The target is acylphosphatase, a small enzyme that hydrolyses acyl phosphates. The site is a loop near its C-terminus, together with parts of nearby strands, and the binder is an antibody Fv. All structures and effects on binding described here are computed rather than measured, so they may be mistaken.

Target sequence: MGLKQVQIFVRGRVQGVFFRASTQRESRRLGLSGWVRNRPDGGVEILAEGEEDQLKELASWAHRGPSAARVERVDVRWRSFSGDYFDFRIVE

Starting design: VH: QVQLQQSGPRLVRPSQTLSLTCAISGDSVSNSDYRWSWIRQSPSRGLEWLGRTMYLSFWINEYAVSVKSRITVNPDTSRNQFTLQLNSVTPEDTALYYCARRDNKNDNVYLDYWGQGTLVTVSS VL: QSALTQPASVSGSPGQSITISCTGTSSVIKYLSILTWYQQHPDKAPKVLLYYVSKRPSGVSSRFSGSKSGNTASLTISGLQAEDQADYHCSSLASNTLVVFGGGTKLTVL

Co-folded model of the target and the binder:
């Protein structure tokens, strides 16, 4: 019950499968702000902030991802709320 | 110690672009721990946050909805400064303009260092 | 217009306690836990007094305290002193925008 930030690293067959677009849609539905990007190592990185319960839902979703993805590992790091982000956007 | 020094014109004609500069000493505009904002203050609207720039492996800018169509905040790493450009100004843009820093390291959600302020008048 | 509403002015005598309110609309209420108070003396930039409703940065007197209840945050100044005469601004986030400020409260020490 409080504002938090989460950093999520997703590994597997997760690029080129609409992971970023799906993350943006799910994050907006949950009322979360932040960003998602593809990493050079083939993973997807998500930084999201908002209510803790909604962040937990996003992290749970990230273990599944969009139907075309094969998620092999999700690393979640909880951090303090920053207040930096207006909306949820795809970057890089 | 960190210091923010502002510069720029004090009089701008309607429809022109207002440009202000905030020079940073004691820290780096590209330091990922910090957020660099512009705020203005007028008797009729009080304090208004306008926008900010920050570096997190890439530059990220955010702008207030009220000015989003007219504003740009540009970092300049070579001169260690950041600028405000506000296009198509009207007399309603007359205000005391501040630049300010937010330190994100310690869960801060507040602006801890402020420039000295620049009063900009928009008038014919 | 502002998503945060403050009284335009308050006054008190030296030694008294006074309270300044900051009331948020529905767009601010979920962010009230990160509400910040700034003090601003004439011709000076604002200076933070409290953040996260009630936390004091290093160097800020314990005479300044904060609380919240419902949709309202409060700044309390105990043992009022002449140098407390200033403008006081609350600040937080609002839905579909980032930073918002209240309209400001002028404190007069009588």
């Amino acid at each position: 019950m409080g504002l938090k930030q989460v950093q999520i690293f997703v590994r597997g067959r997760v690029q080129g499968v609409f992971f970023r677009a799906s993350t943006q849609r799910e994050s907006r539905r949950l009322g979360l702000s932040g960003w998602v990007r593809n990493r050079p190592d083939g993973g997807v990185e998500i930084l999201a902030e908002g209510e803790e319960d909604q962040l937990k839902e996003l992290a749970s979703w990230a273990h599944r991802g969009p139907s075309a993805a094969r998620v092999e590992r999700v690393d979640v790091r909880w951090r303090s709320f920053s207040g930096d982000y207006f909306d949820f956007r795809i970057v890089e | 110690q960190v210091q923010l020094q502002q510069s720029g014109p004090r009089l701008v004609r309607p429809s022109q672009t207002l440009s202000l500069t905030c020079a940073i000493s004691g820290d780096s505009v590209s330091n990922s721990d910090y957020r660099w904002s512009w705020i203005r203050q007028s008797p009729s609207r009080g304090l208004e946050w306008l926008g900010r720039t920050m570096y997190l492996s890439f530059w990220i800018n955010e702008y207030a909805v009220s000015v989003k169509s007219r504003i740009t905040v540009n970092p300049d790493t070579s001169r260690n400064q950041f600028t405000l450009q506000l296009n198509s100004v009207t007399p309603e843009d007359t205000a005391l303009y501040y630049c300010a820093r937010r330190d994100n390291k310690n869960d801060n959600v507040y602006l801890d260092y402020w420039g000295q302020g620049t009063l900009v008048t928009v008038s014919s | 217009q502002s998503a945060l509403t403050q009284p335009a002015s308050v006054s008190g005598s030296p030694g008294q306690s006074i309270t300044i309110s900051c009331t948020g609309t529905s767009s601010v209420i979920k962010y009230l836990s990160i509400l910040t108070w700034y003090q601003q003396h004439p011709d000076k930039a604002p200076k933070v007094l409290l953040y996260y409703v009630s936390k004091r940065p290093s160097g800020v007197s314990s005479r300044f305290s904060g609380s919240k209840s419902g949709n309202t945050a409060s700044l309390t100044i105990s043992g009022l002193q002449a140098e407390d005469q200033a403008d006081y601004h609350c600040s937080s986030l609002a839905s579909n925008t980032l930073v918002v400020f209240g309209g400001g409260t002028k404190l007069t020490v009588l």

H: and L: mark the antibody's heavy and light chains, and residues without a prefix belong to the target. Numbering is sequential along each chain. Each mutant is compared with the working design, the best one so far.

## Mutant 1: CDR-L1

L:Y31 rests against L3 and F81. How does the smaller side chain of L:Y31→V fare?

The edit is predicted to be deleterious and is dropped. No reliable pose emerges, but valine is probably too short to cover both hydrophobic residues.

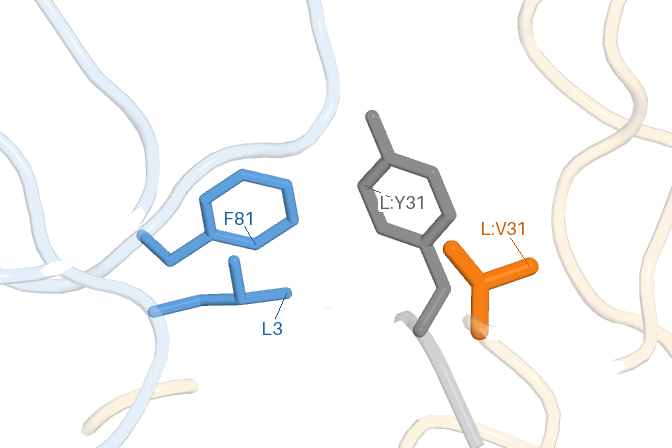
L:Y31→V near L3 and F81, with the old side chain gray, the new one orange and target residues blue. Throughout, dashed lines are the polar contacts of just the one model drawn; the description keeps to bonds found in a majority of the models.

## Mutant 2: Across the heavy-chain loops

H:R35 in CDR-H1 forms a salt bridge with D84, H:I60 in CDR-H2 lies against Y85, and H:N104 in CDR-H3 grazes S82 and D84. What comes of combining H:R35→I, H:I60→V and H:N104→V?

The combination is predicted to be strongly deleterious and is discarded. The complex cannot be modelled with confidence. Losing the salt bridge is a plausible cause, although the three effects cannot be separated.

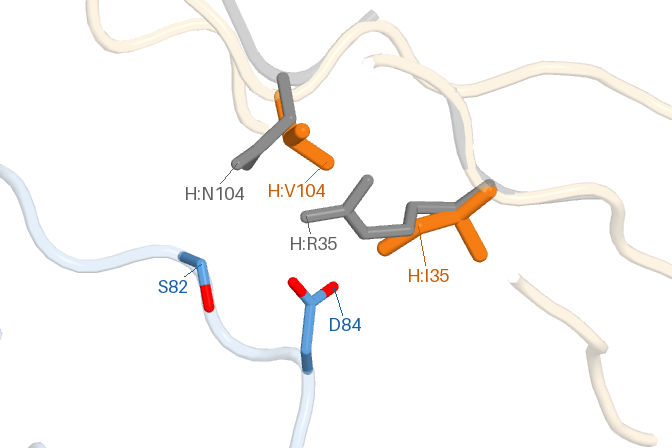
H:N104→V and H:R35→I laid onto the earlier pose, beside S82 and D84.

## Mutant 3: A charge reversal

H:R52 in CDR-H2 touches D84 and hydrogen-bonds to its backbone. What does H:R52→E do?

It is predicted to be neutral, so arginine stays. The glutamate has no lasting target contact and the antibody adopts a different pose, which may offset the lost bond.

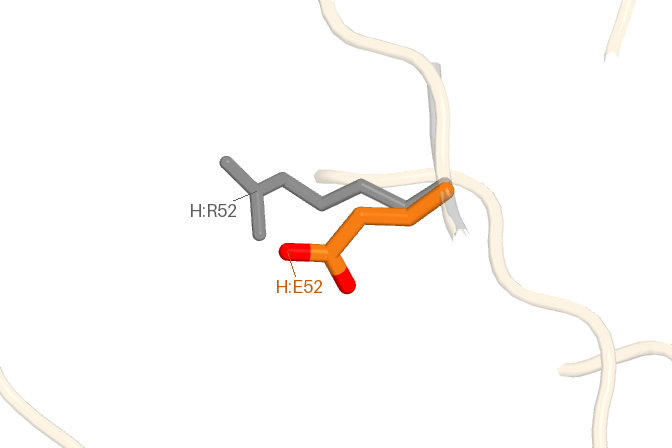
H:R52→E, with the old binder laid onto the new pose.

## Mutant 4: CDR-L3

L:T97 only brushes F86. What happens with the larger, nonpolar side chain of L:T97→L?

The edit is predicted to be deleterious and is left behind. Without a dependable pose, there are no contacts to explain why.

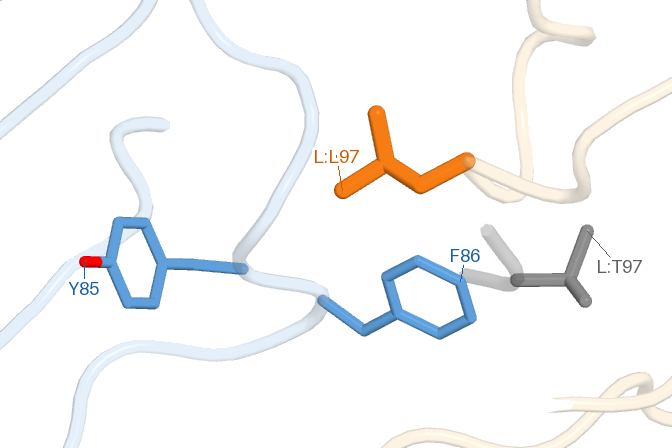
L:T97→L beside Y85 and F86.

## Mutant 5: CDR-H1

H:Y34 makes no consistent contact with the target. Does H:Y34→K matter?

This swap is predicted to be neutral and is not kept. Lysine also stays clear of the target. Framework residue H:V65 loses touch with F86, apparently at little cost.

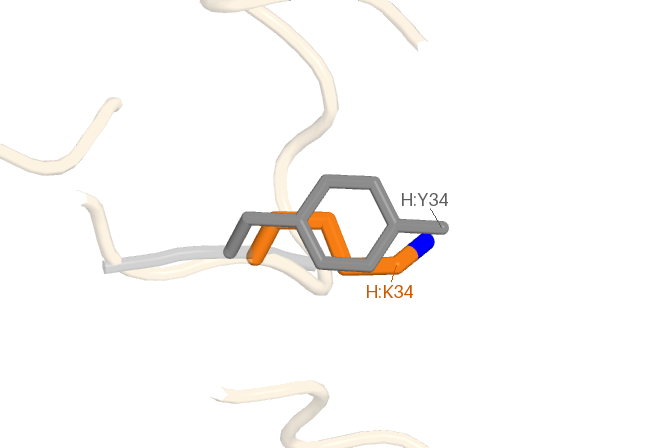
A close-up of H:Y34→K.

## Mutant 6: CDR-H3

H:V109 just reaches F81 and S82. How is an aromatic ring received in H:V109→F?

It is predicted to be beneficial and enters the working design. The phenylalanine lies along F81, S82 and G83, and L:L98 now meets D84. Covering more of the loop probably outweighs the losses: H:R52's packing against D84, H:V65's against F86, and H:D107's hydrogen bond to S80.

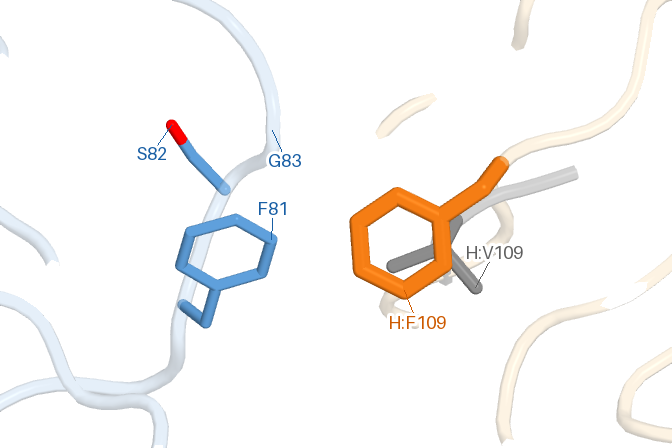
H:V109→F with F81, S82 and G83.

## Mutant 7: Serine in CDR-L3

L:T97 still skims F86. What if L:T97→S removes its methyl group?

The effect is predicted to be neutral, and threonine remains. Serine skims F86 too, and H:D107 regains its bond to S80. Taken with the leucine mutant, this suggests that a small polar residue suits the position.

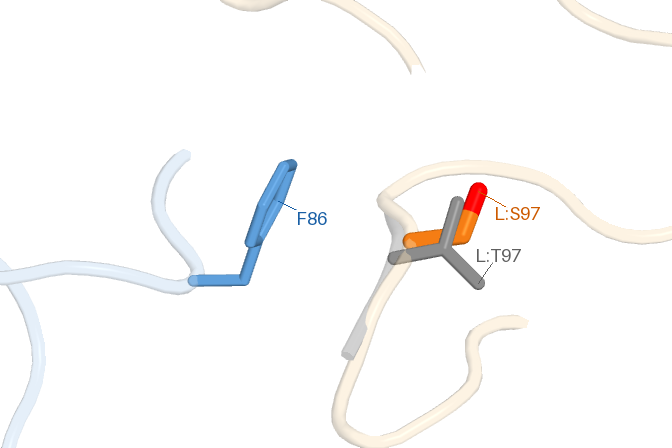
L:T97→S next to F86.

## Mutant 8: Histidine in CDR-H2

H:L56 has a glancing contact with Y85. What follows from the more polar H:L56→H?

The edit is predicted to be neutral and is passed over. Histidine finds no stable partner, while the bond from H:D107 to S80 again reappears. The leucine probably contributes little at this stage.

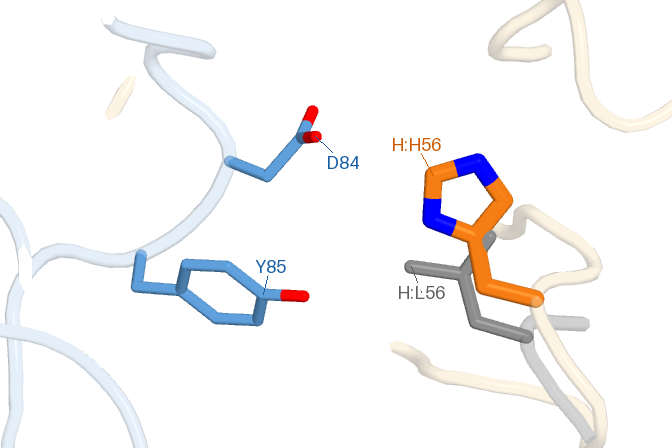
H:L56→H near D84 and Y85.

## Mutant 9: An added hydroxyl

H:F58 in CDR-H2 nestles against W35, R37 and V91. How does H:F58→Y turn out?

Predicted to be beneficial, this mutant becomes the working design. Yet the tyrosine holds no steady contact, and H:K68 comes close to the similarly charged R89. The contacts do not explain the gain.

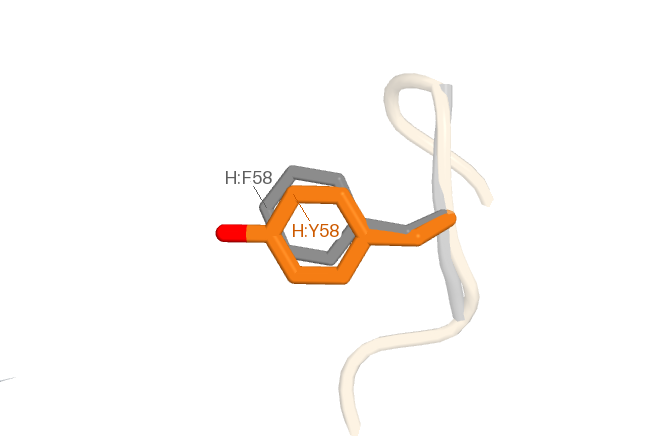
H:F58→Y, with the old binder laid onto the new pose.

## Mutant 10: An isomer in CDR-H2

In this working design, H:I60 has no persistent target contact. Does moving its branch point with H:I60→L make a difference?

The change is predicted to be neutral, and isoleucine stays. Leucine does not engage the target either, which likely explains the tie.

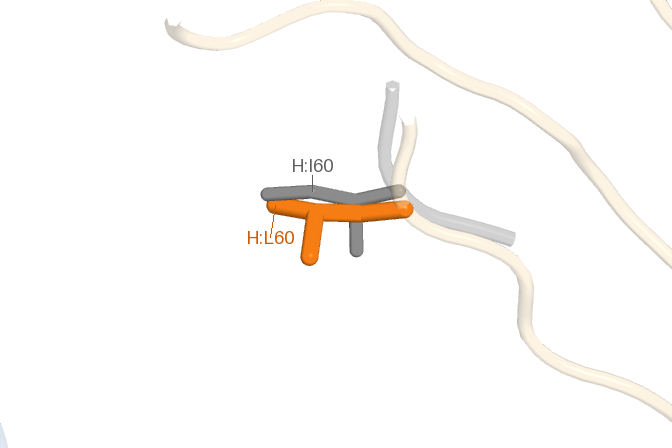
A close-up of H:I60→L.

## Mutant 11: Isoleucine in CDR-L3

L:S95 lightly touches F86. What does the bulkier L:S95→I bring?

It is predicted to be deleterious and is set aside. Isoleucine makes no lasting contact with the target. It may disturb the antibody loop, but the contacts leave the cause unclear.

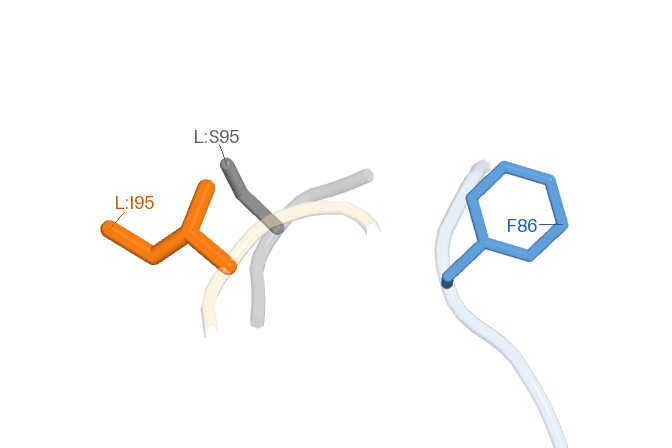
L:S95→I beside F86.

## Mutant 12: Edits on both chains

H:Y58 sits free of the target, and L:S33 in CDR-L1 grazes L3. H:R102 in CDR-H3 forms a salt bridge with D84 and hydrogen-bonds to the backbone of S82 and G83. What do H:Y58→F, H:R102→K and L:S33→F do together?

The set is predicted to be beneficial, and all three edits are carried forward. H:F58 returns to W35, R37 and V91, L:F33 covers L3, and H:K102 keeps the links to D84 and S82.

Elsewhere, H:R35 settles against D84, H:M54 and H:I60 meet Y85, and H:K68 leaves R89. H:F109 loses G83, and L:K30 loses a hydrogen bond to the G31 backbone. Broader hydrophobic packing is a likely reason for the gain, but this mutant singles out no one edit.

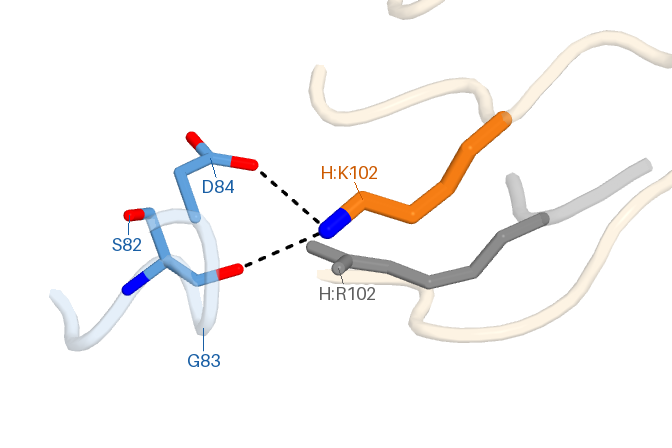
H:R102→K with S82, G83 and D84.

## Mutant 13: Arginine in CDR-H3

H:K102 pairs with D84 and bonds to the S82 backbone. What does reverting it alone, with H:K102→R, show?

The reversal is predicted to be neutral, so lysine is retained. Arginine makes both interactions, although D84 loses its packing with H:R35 and its hydrogen bond with H:N104. Either positive side chain seems to serve, suggesting that the previous gain owes more to one or both of the other edits.

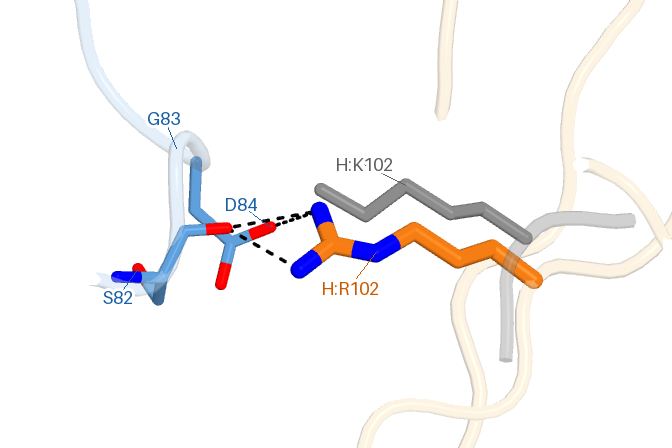
H:K102→R with S82, G83 and D84.

## Mutant 14: A serine and two histidines

H:N104 hydrogen-bonds to D84, H:F109 lies against F81 and S82, and L:F33 covers L3. How do H:N104→S, H:F109→H and L:F33→H fare?

Together they are predicted to be deleterious, and none is kept. All three positions retain their partners, and H:H109 adds a hydrogen bond to the F81 backbone. H:L56 replaces H:I60 against Y85. Histidine may match these hydrophobic surfaces less well than phenylalanine, though the serine could share the blame.

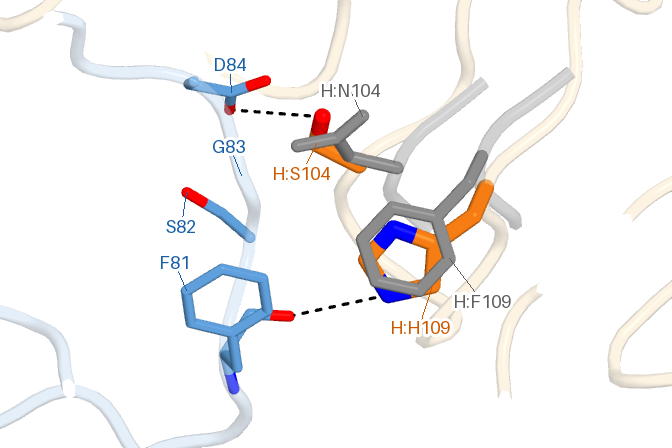
H:F109→H and H:N104→S along F81, S82, G83 and D84.

## Mutant 15: Lysine in CDR-H1

H:R35 presses against D84 and forms a salt bridge with it. What is the effect of H:R35→K, which preserves the charge?

It is predicted to be strongly deleterious, and arginine stays. Lysine keeps both interactions, but H:M54 loses D84 and Y85, and H:N104 loses its bond to D84. Arginine's broad, flat guanidinium group probably organizes this region in a way that charge alone cannot.

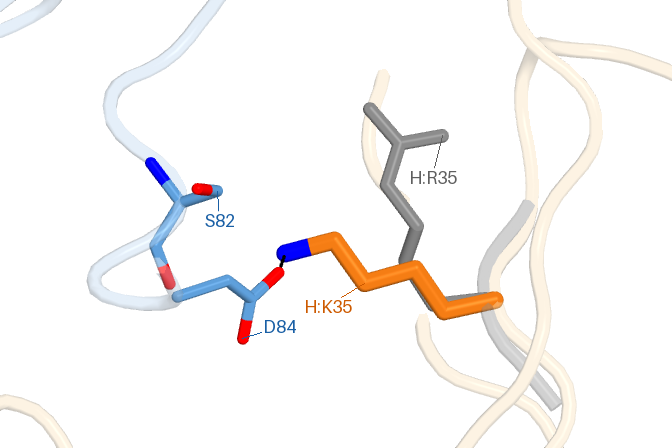
H:R35→K near S82 and D84, with the old binder laid onto the new pose.

## Mutant 16: Returning to CDR-H2

H:I60 now rests against W35 and Y85. How does H:I60→L fare in this setting?

Here it is predicted to be beneficial, and it joins the working design. Leucine lies against Y85 and R89, and H:L56 also meets Y85. The same edit is neutral in mutant 10, so leucine's shape probably helps only when this position reaches the target.

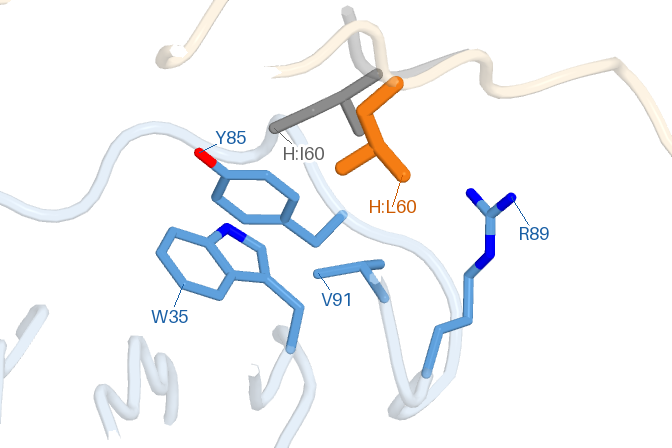
H:I60→L among W35, Y85, R89 and V91.

## Mutant 17: CDR-H2 with CDR-H3

The backbone of H:N61 hydrogen-bonds to R89, H:K102 holds D84 and S82, and H:F109 covers F81 and S82. What results from H:N61→R, H:K102→A and H:F109→Q?

The trio is predicted to be strongly deleterious and is rejected. H:R61 scarcely reaches R89, H:A102 has no stable partner, and H:Q109 gives up F81 while touching S82 and bonding to its backbone. L:L93 gains G83, and H:M54 loses Y85. Losing a salt bridge, a backbone bond and aromatic packing at once probably explains the drop, in unknown shares.

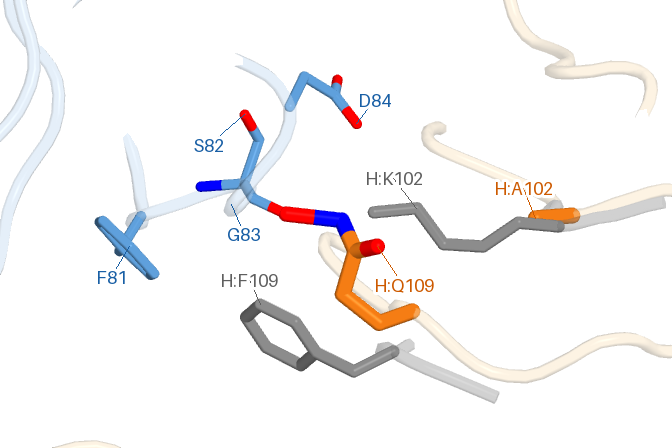
H:F109→Q and H:K102→A along F81, S82, G83 and D84.

## Mutant 18: Charge in CDR-H3

H:D107 hydrogen-bonds to S80. What happens when H:D107→K reverses its charge?

The edit is predicted to be deleterious, so aspartate remains. Lysine leaves S80 to lie against F81 and S82, and L:L93 gains G83. Meanwhile H:L56 loses Y85, and hydrogen bonds disappear between H:N104 and D84 and between framework residue H:E62 and the F86 backbone. The new packing apparently cannot repay these losses.

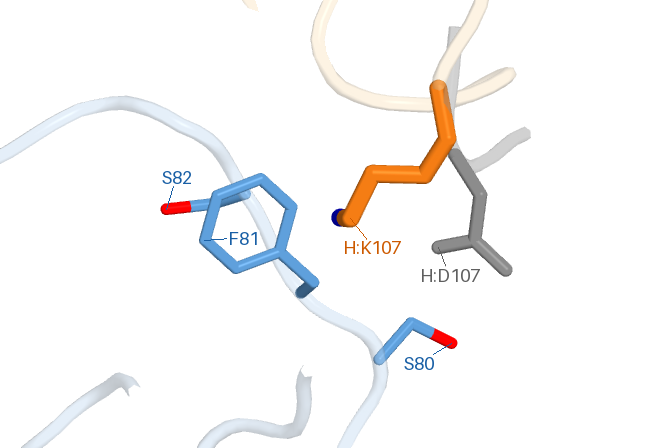
H:D107→K beside S80, F81 and S82.

## What this target wants

The best design overall is mutant 16, which is predicted to bind far better than the start. It carries H:I60→L, H:R102→K, H:V109→F and L:S33→F.

Final design: VH: QVQLQQSGPRLVRPSQTLSLTCAISGDSVSNSDYRWSWIRQSPSRGLEWLGRTMYLSFWLNEYAVSVKSRITVNPDTSRNQFTLQLNSVTPEDTALYYCARKDNKNDNFYLDYWGQGTLVTVSS VL: QSALTQPASVSGSPGQSITISCTGTSSVIKYLFILTWYQQHPDKAPKVLLYYVSKRPSGVSSRFSGSKSGNTASLTISGLQAEDQADYHCSSLASNTLVVFGGGTKLTVL

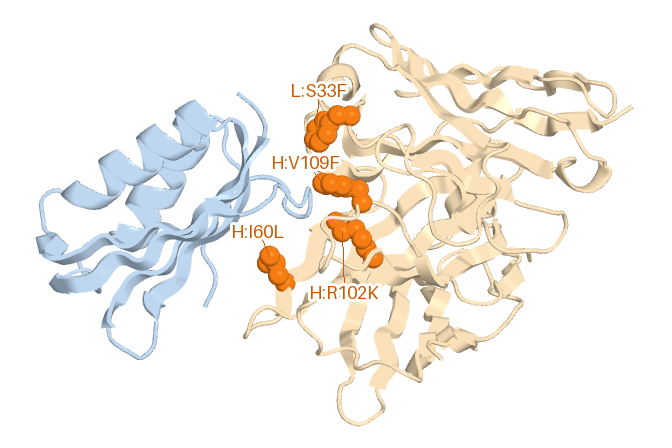
The final complex, with the target pale blue, the binder pale orange and side chains that differ from the start as orange spheres.

The predictions favor positive charge around D84, specifically arginine at H:35 and either lysine or arginine at H:102. H:52 appears more tolerant. They also favor aromatic cover for L3 and the F81 stretch, supplied by H:F109, L:Y31 and probably L:F33, which is never tested alone.

Around Y85 and R89, leucine is preferred at H:60 when it reaches the target. H:F58 covers W35, R37 and V91 in the best design, although tyrosine is favored there in an earlier setting. Polar links complete the modelled interface, from H:D107 to S80, H:N104 to D84, and H:N61 and H:E62 to R89.

The predictions discourage lysine at H:35 or H:107, valine at L:31, bulky hydrophobic residues at L:95 or L:97, and combinations that put a polar residue at H:109.